# A nanobody against a bacterial NifU N-terminal domain-containing protein

The starting design was a 124-residue nanobody that lay across a strand, a loop and a helix of its target, a bacterial NIF system FeS cluster assembly NifU N-terminal domain-containing protein. All structures and outcomes described here were predicted by computation, and none was tested experimentally.

Target: MNLEKSKKRIAKRVKMSRQGYPEITIEYFGKAAGCADGVSVKFCLEEGAEIQEQRFSSVIDAREDEAIQSAMVKIIERSEAMSVVQIEGVTAVG

Starting nanobody: QVQLVESGGGLVQTGDSLRLSCAASGRTDNIYIMGWFRQAPGKERELVAAIFPSSGSPYYADFAKGRFTISRDNAKNMLYLRMSSLKPEDTAVYYCAAFEYDLDGNPYSRREYWGQGTQVTVSS

In silico complex, binder last:
């Protein structure tokens, strides 16, 4: 799946997200707000359940990385998540 | 499994243009990103431009937008970087790189392939 199609699918799921479980949480990380070195995708099956986390690192910007965005679409679609939450911006690390 | 060989570097003057070439060989069917990186003395290696082999779409660092163009010739397994309006601050060793991702991993893993680099020196 190309980058723009993947970004649009994720954005649509975030926009159409309902409250509830299963829940996916997407968070981008980086040294600066202008570039995301990586992304965390957390999955929680039901309230109080153990969080399963998958992390990706990018050699460019994770938000512009076609392989990562495509992988995230697969995770979201396979999860049957009720809610998809994207934490805004790039969380500073280091 | 992937070998990368850069060429086309040299000494040029401010305002000049230069085209770098990278010949790729070996098993390239799993390469998701190819790109150019550069490293000036005393600085960390930084992205210049990348291209996604599947879509052909480019990605540029901010300093490269409007001055540099990345392109790929699939039939020849060649990656190019056309640099124009060169400045002394563009002086660096330029590396061709290719990245193979394992999308089924947890954590997500990747294999990196790098060329030996080609020197670009821009005099004032």
């Amino acid at each position: 799946m190309n980058l723009e199609k993947s970004k649009k699918r994720i954005a649509k799921r975030v926009k159409m997200s309902r409250q509830g479980y299963p829940e996916i949480t997407i968070e981008y990380f980086g040294k600066a707000a202008g570039c995301a070195d990586g992304v965390s995708v957390k999955f929680c099956l039901e309230e109080g359940a153990e969080i399963q986390e998958q992390r990706f690192s990018s050699v460019i910007d994770a938000r512009e990385d076609e392989a990562i965005q495509s992988a995230m679409v697969k995770i979201i679609e396979r999860s049957e998540a009720m809610s998809v939450v994207q934490i805004e911006g790039v969380t500073a690390v280091g | 499994q992937v070998q990368l060989v850069e060429s086309g570097g040299g000494l040029v003057q401010t305002g000049d243009s230069l085209r770098l070439s990278c010949a790729a060989s070996g098993r390239t069917d799993n390469i998701y990103i190819m790109g150019w990186f550069r490293q000036a003395p005393g600085k960390e290696r930084e992205l210049v431009a990348a291209i996604f082999p599947s879509s052909g779409s480019p990605y540029y660092a901010d300093f490269a937008k409007g001055r540099f163009t990345i392109s790929r010739d699939n039939a020849k397994n060649m990656l190019y970087l056309r640099m124009s309006s060169l400045k002394p601050e563009d002086t660096a060793v330029y590396y061709c790189a290719a990245f193979e991702y394992d999308l089924d991993g947890n954590p997500y893993s990747r294999r990196e392939y790098w060329g030996q680099g080609t020197q670009v020196t821009v005099s004032s």

Numbering runs sequentially along each chain and follows no antibody scheme. The nanobody's CDR3 spanned the site, from the target's strand (Gln54 to Ser58) to its helix (Glu66, Ala67, Ile68 and Ala71). CDR2 met the target's Ile60 and its acidic run of Glu64, Asp65 and Glu66. CDR1 touched the target's Val59 and Ala67, and framework residue Leu47 rested against the target's Ile60. Each variant was made from the baseline, the best design so far, and compared with it.

## Aspartate in place of Asn106

Asn106, in CDR3, lay against the target's Gln54. With aspartate there, the predicted strength of binding shrank. Asp106 made no lasting contact, and the binder's Ile33 lost the target's Val59. A negative charge may be unwelcome near a site that already carries acidic residues.

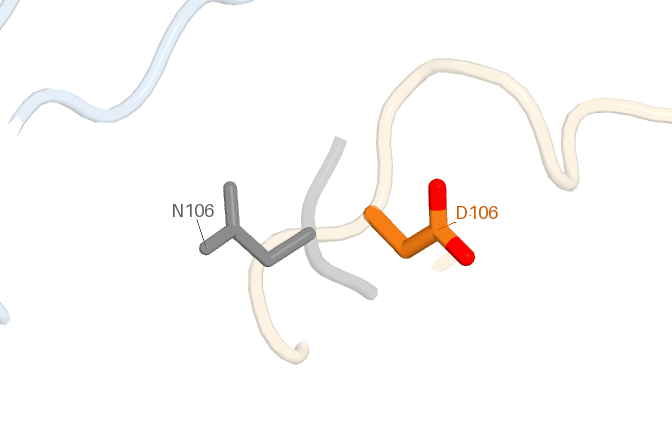
Aspartate (orange) in place of Asn106 (gray), with the old binder overlaid on the new pose; target residues, wherever drawn in the close-ups, are blue. Here and below, any dashes link polar atoms that lie close in one sampled model; the text goes by what most predictions agree on, which may be fewer bonds.

## Phenylalanine in place of Ile33

Ile33, in CDR1, made a hydrophobic contact with the target's Val59. When phenylalanine was modeled there, the complex was greatly destabilized. No reliable binding position emerged, so the cause is uncertain, but the ring may have been too bulky for the space.

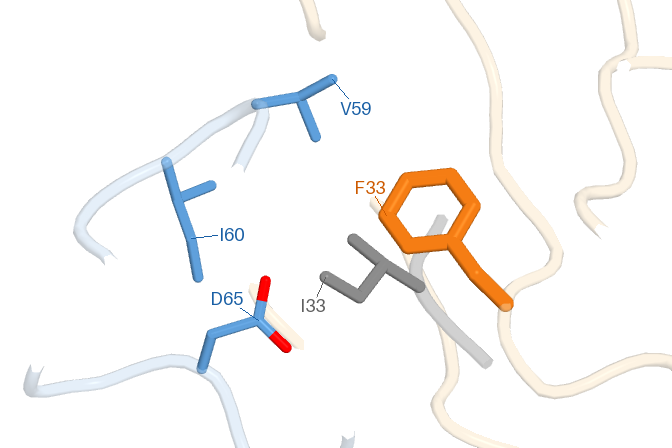
Phenylalanine in place of Ile33, with the target's Val59, Ile60 and Asp65.

## Valine in place of Leu103

Leu103, in CDR3, rested on the target's helix at Ala67 and Ala71. The valine variant was predicted to engage the target less strongly than the baseline did. Val103 kept no consistent contact, and the binder's Tyr101 lost its hydrogen bond to the target's Asp65. Valine, one carbon shorter, probably could not reach the small alanine side chains.

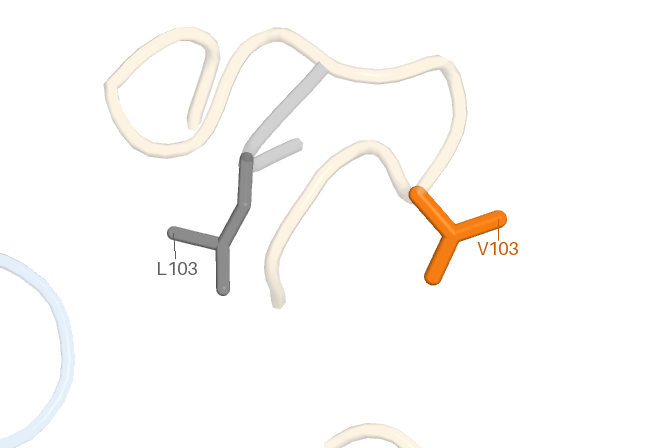
Valine in place of Leu103, with the old binder overlaid on the new pose.

## Histidine in place of Tyr32

Tyr32, in CDR1, leaned on the target's Ala67. The histidine variant was predicted to be a stronger binder, and it became the baseline. His32 kept the Ala67 contact, while the binder's Arg110 lost its hydrogen bond to the target's Ser57. The smaller ring may have fitted better beside the helix, but the contacts did not explain the gain.

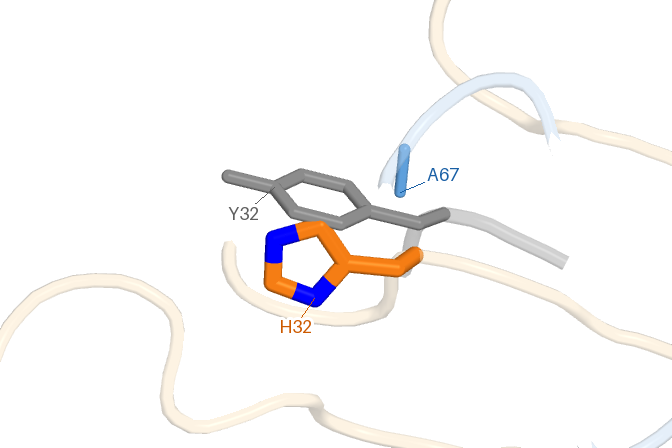
Histidine in place of Tyr32, with the target's Ala67.

## Histidine in place of Phe99

The ring of Phe99, in CDR3, lay against the target's Val59. Histidine pushed predicted binding sharply downward. His99 still touched Val59, and the binder's Ile33 even gained a contact with the target's Ile60. The loss probably reflected the quality of the contact, since a smaller, polar ring is a poorer partner for valine.

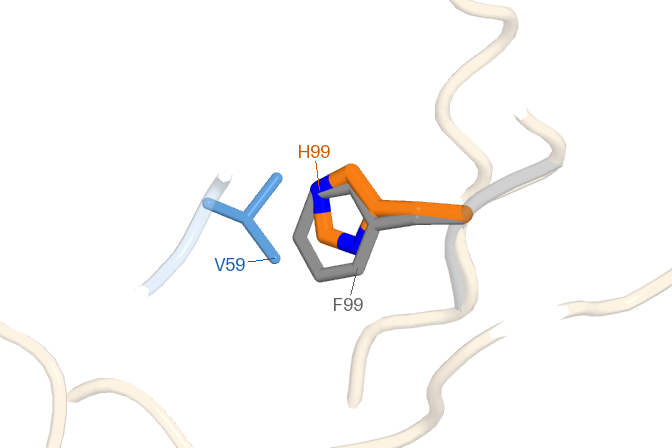
Histidine in place of Phe99, with the target's Val59.

## Leucine in place of Phe99

Leucine offered an aliphatic substitute for the same ring beside the target's Val59. This variant's modeled engagement with the target faded markedly, and it could not be placed with confidence. Hydrophobic character alone was apparently insufficient, which suggested that phenylalanine's size or flat shape mattered too.

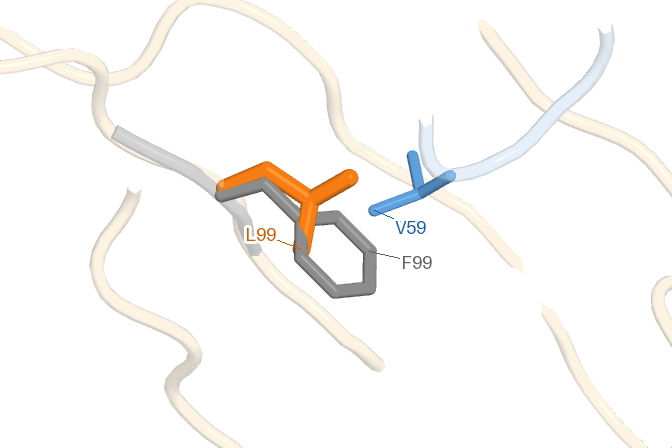
Leucine in place of Phe99, with the target's Val59 and the variant overlaid on the earlier design's pose.

## Isoleucine in place of Tyr101

In the baseline, Tyr101 of CDR3 hydrogen-bonded to the target's Asp65 and the backbone of Val59, and nestled among Asp65, Ala67 and Ile68. For the isoleucine variant, the computed strength of binding shrank drastically. Ile101 held none of these contacts. Tyrosine probably suited this partly polar spot because it combines a broad ring with a hydroxyl, and isoleucine has neither.

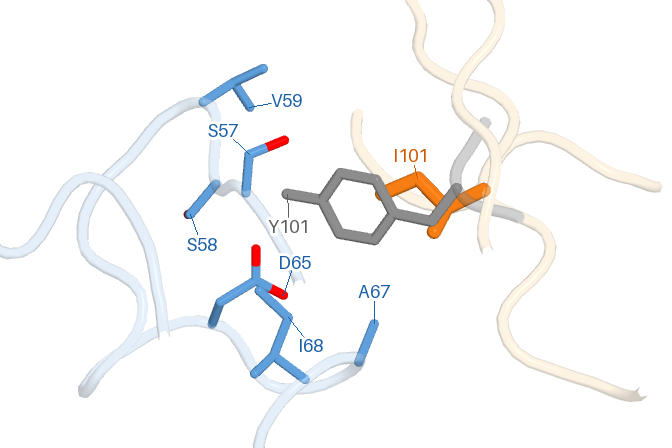
Isoleucine in place of Tyr101, with target residues including Val59, Asp65, Ala67 and Ile68.

## Tyrosine in place of Ser55

Ser55, in CDR2, formed a hydrogen bond with the target's Glu66. When tyrosine was modeled there, the complex was severely destabilized. Tyr55 lay against the target's Asn2 and Glu66 without that bond. The binder's Ser54 also lost its bond to Glu66, although Arg110 regained the one to the target's Ser57. The large ring probably disrupted the close approach of the serines to the carboxylate.

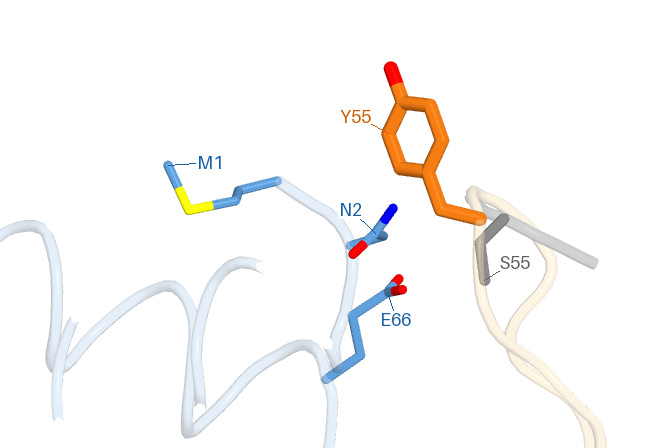
Tyrosine in place of Ser55, with the target's Met1, Asn2 and Glu66.

## Tryptophan in place of Phe52

Phe52, in CDR2, covered the target's Ile60, Asp65 and Glu66. The tryptophan variant was expected to engage the target less strongly than the baseline did. Yet Trp52 kept those contacts and added a hydrogen bond to Asp65. Further bonds joined the binder's Ser57 to the target's Glu66, and the binder's Arg110 to the target's Ser57. The contacts left the loss unexplained.

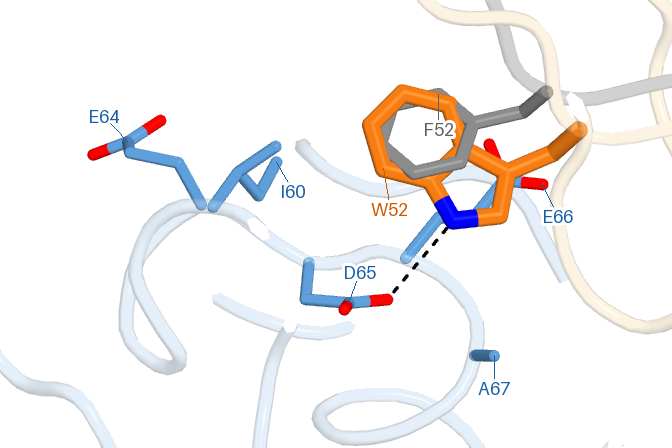
Tryptophan in place of Phe52, with target residues including Ile60, Asp65 and Glu66.

## Arginine in place of Asn106

In the baseline carrying His32, Asn106 had no persistent contact with the target. The arginine variant was predicted to be a stronger binder and was carried forward as the baseline. Arg106 only grazed the target's Gln54, but the binder's Ile33 gained the target's Ile60, and Arg110 recovered its bond to the target's Ser57. Taken with the aspartate result, this suggested a preference for positive charge, perhaps acting at a distance, since no salt bridge appeared.

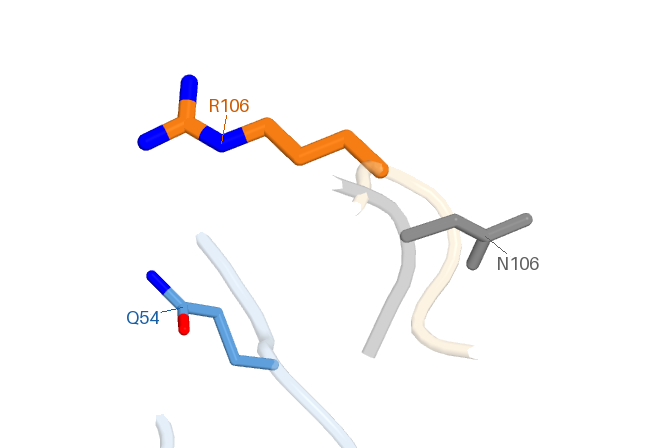
Arginine in place of Asn106, with the target's Gln54.

## Glycine in place of Ser54

Ser54, in CDR2, was hydrogen-bonded to the target's Glu66. Glycine moved predicted binding in neither direction, and the baseline was retained. Gly54 made no regular contact, so the bond seemed dispensable, perhaps because the binder's Ser55 still held Glu66.

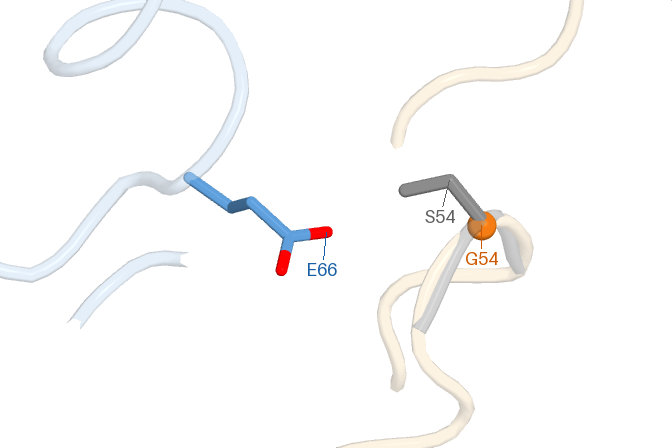
Glycine in place of Ser54, with the target's Glu66.

## Asparagine in place of Phe52

This replacement put a small amide where the ring had met the target's Ile60, Asp65 and Glu66. Modeled engagement remained roughly steady, and the baseline stood. Asn52 hydrogen-bonded to Glu66, while the binder's Ser54 and Ser55 ceased to. The binder's Tyr59 gained the target's Asp61, and Ile33 lost the target's Ile60. The new polar arrangement may have compensated for the missing ring.

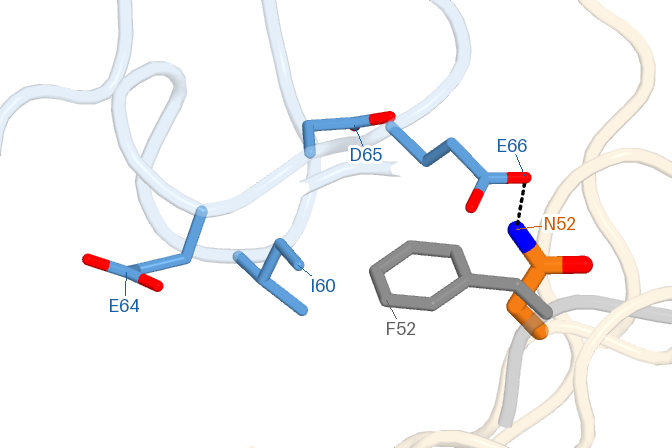
Asparagine in place of Phe52, with the target's Ile60, Glu64, Asp65 and Glu66.

## Isoleucine in place of Leu103

In the current baseline, Leu103 touched the target's Phe56 as well as Ala67 and Ala71. With isoleucine, the predicted strength of binding persisted, and leucine was kept. Ile103 reached the same partners. Because isoleucine branches as valine does, the earlier loss with valine probably arose from size rather than branching.

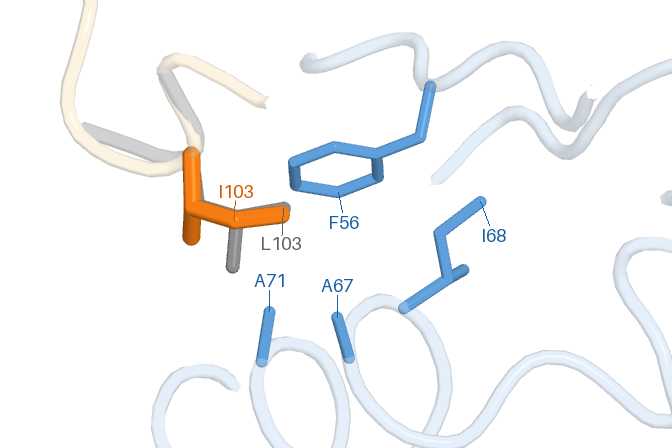
Isoleucine in place of Leu103, with the target's Phe56, Ala67, Ile68 and Ala71.

## Phenylalanine in place of Leu103

Here an aromatic ring replaced the leucine that bridged the target's Phe56, Ala67 and Ala71. The modeled complex was essentially unaffected, and the baseline did not change. Phe103 kept those partners and extended to the target's Ile68, while the binder's Ile33 lost the target's Ile60. The patch apparently had room for a ring without rewarding it.

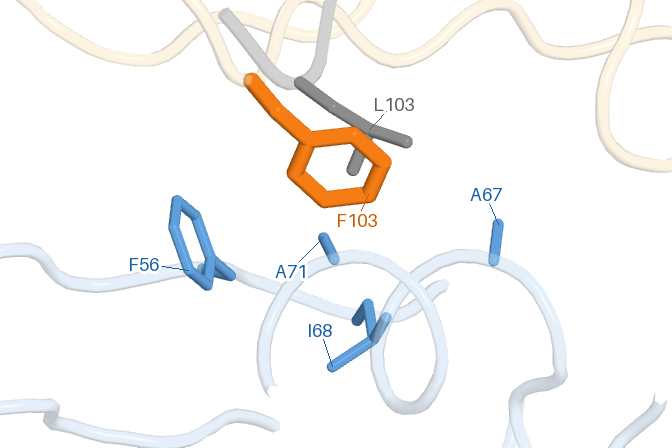
Phenylalanine in place of Leu103, with the target's Phe56, Ala67, Ile68 and Ala71.

## Glycine in place of Leu103

Glycine removed the side chain that faced the target's Phe56, Ala67 and Ala71. This variant was predicted to engage the target far less strongly than the baseline did. Gly103 had no stable contact, the binder's Ile33 lost the target's Val59 and Ile60, and Tyr101 lost its bond to the Val59 backbone. Such widespread losses suggested that a sizeable hydrophobic residue here steadied the wider interface, although glycine's flexibility may also have contributed.

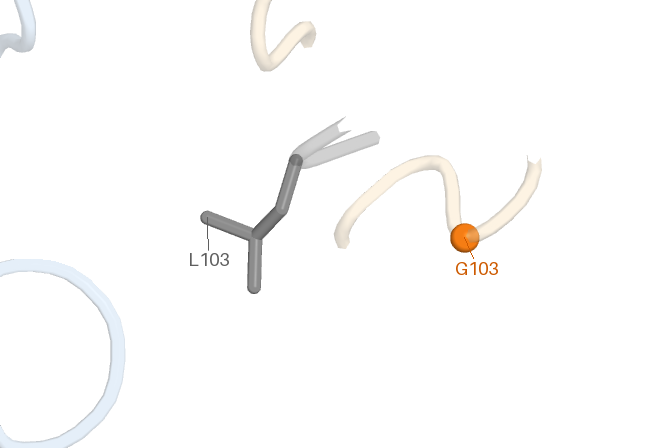
Glycine in place of Leu103, with the old binder overlaid on the new pose.

## Glycine in place of Ser55

This replacement removed the side chain of Ser55, a hydrogen-bond partner of the target's Glu66. The glycine variant was computed to be a weaker binder than the baseline. Gly55 merely brushed Glu66, and the binder's Tyr101 lost its bond to the target's Val59 backbone, though Tyr59 gained the target's Asp61. Both glycine and tyrosine had given up the Glu66 bond, so a small hydrogen-bond donor seemed to suit this position.

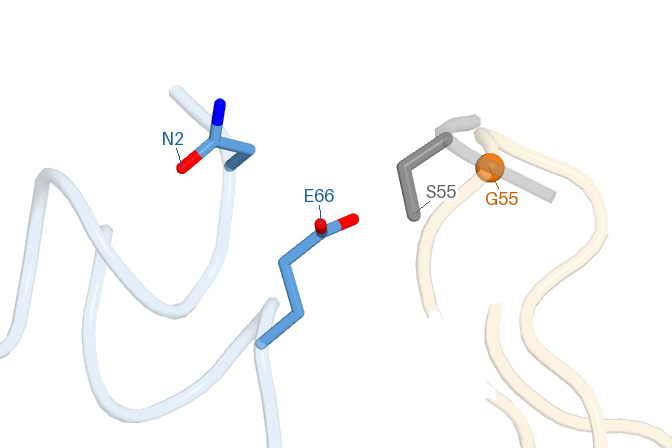
Glycine in place of Ser55, with the target's Asn2 and Glu66.

## Leucine in place of Tyr108

Tyr108, in CDR3, lay along the target's strand at Phe56 and Ser57 and hydrogen-bonded to the Ser57 backbone. Leucine pushed predicted binding downward. Leu108 touched the target's Arg55 and Phe56 without that bond, and the binder's Arg110 also lost its bond to Ser57. Leucine evidently could offer hydrophobic contact but not the polar attachment to the strand.

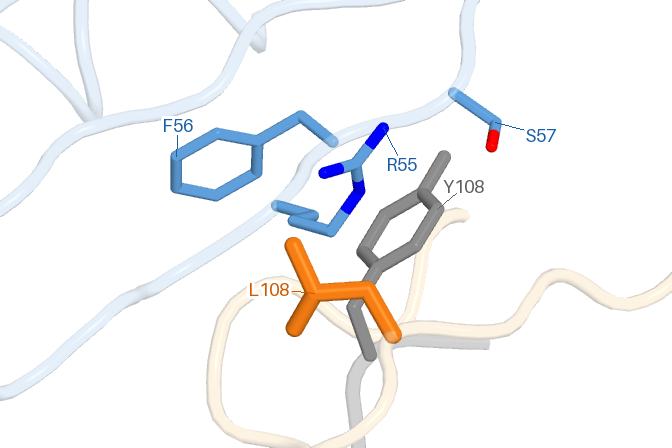
Leucine in place of Tyr108, with the target's Arg55, Phe56 and Ser57.

## Leucine in place of Phe99, alongside Arg106

The ring beside the target's Val59 was again exchanged for leucine, now in the baseline carrying Arg106. Modeled engagement faded, though less steeply than before. Leu99 touched Val59, as did the binder's framework residue Phe37, but Ile33 lost that contact and Tyr101 lost its bond to the Val59 backbone. The smaller side chain probably let the cluster around the valine rearrange unfavorably.

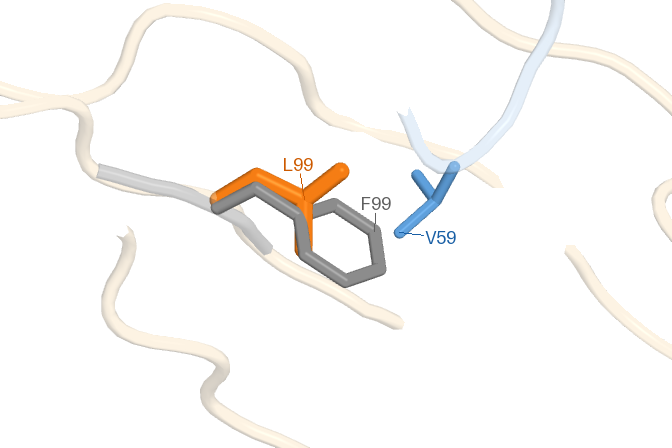
Leucine in place of Phe99, with the target's Val59.

## Leucine in place of Phe52

Leucine replaced the ring that covered the target's Ile60, Asp65 and Glu66. The predicted strength of binding shrank. Leu52 only skimmed the target's Ile60, Glu64 and Glu66. The binder's Ser55 and Tyr101 lost their bonds to Glu66 and the Val59 backbone, respectively, while Tyr59 gained the target's Asp61. Leucine may have supplied neither phenylalanine's fit nor asparagine's compensating hydrogen bond.

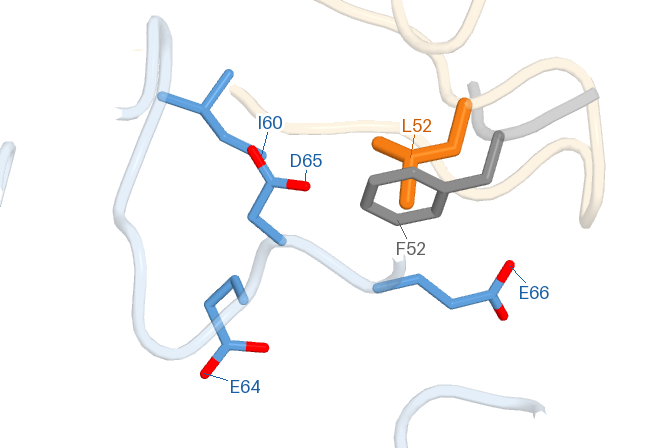
Leucine in place of Phe52, with the target's Ile60, Glu64, Asp65 and Glu66.

## The resulting design

The best design carried histidine in place of Tyr32 and arginine in place of Asn106. It was predicted to bind far better than the starting nanobody, and its interface was modeled with confidence.

Final nanobody: QVQLVESGGGLVQTGDSLRLSCAASGRTDNIHIMGWFRQAPGKERELVAAIFPSSGSPYYADFAKGRFTISRDNAKNMLYLRMSSLKPEDTAVYYCAAFEYDLDGRPYSRREYWGQGTQVTVSS

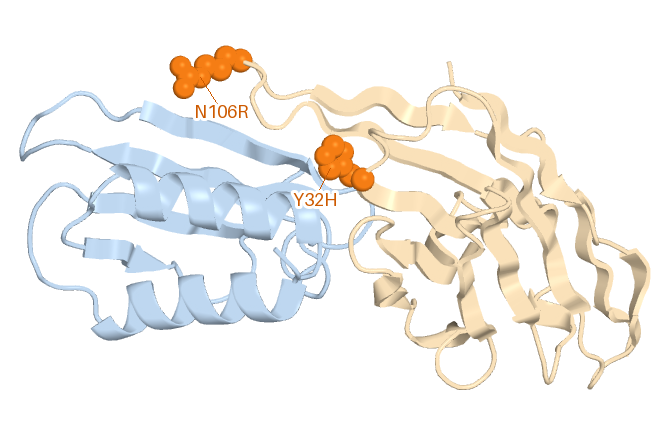
The whole final complex, with the target pale blue, the binder pale orange, and His32 and Arg106 as orange spheres.

## What the target wants from a binder

The predictions favored a fitted hydrophobic surround for the target's Val59 and Ile60, with isoleucine at binder position 33 and phenylalanine at 99. The binder's Leu47, Tyr59 and Arg110 also touched this loop but were never varied. Tyrosine was preferred at binder positions 101 and 108, where it combined ring contact with hydrogen bonds to the target's loop and strand. Position 103 needed a hydrophobic side chain at least as large as leucine to span the target's Phe56, Ala67 and Ala71.

Facing the target's acidic run, the predictions favored serine at binder position 55 and phenylalanine or asparagine at 52, while position 54 tolerated glycine. Histidine was preferred to tyrosine at 32, and arginine to asparagine at 106, although new direct contacts by these residues did not account for the gains.

The predictions argued against bulky rings at binder positions 33 and 55, glycine at 55, tryptophan or leucine at 52, and histidine or leucine at 99. They also disfavored aliphatic substitutes for the tyrosines at 101 and 108, undersized residues at 103, and aspartate at 106.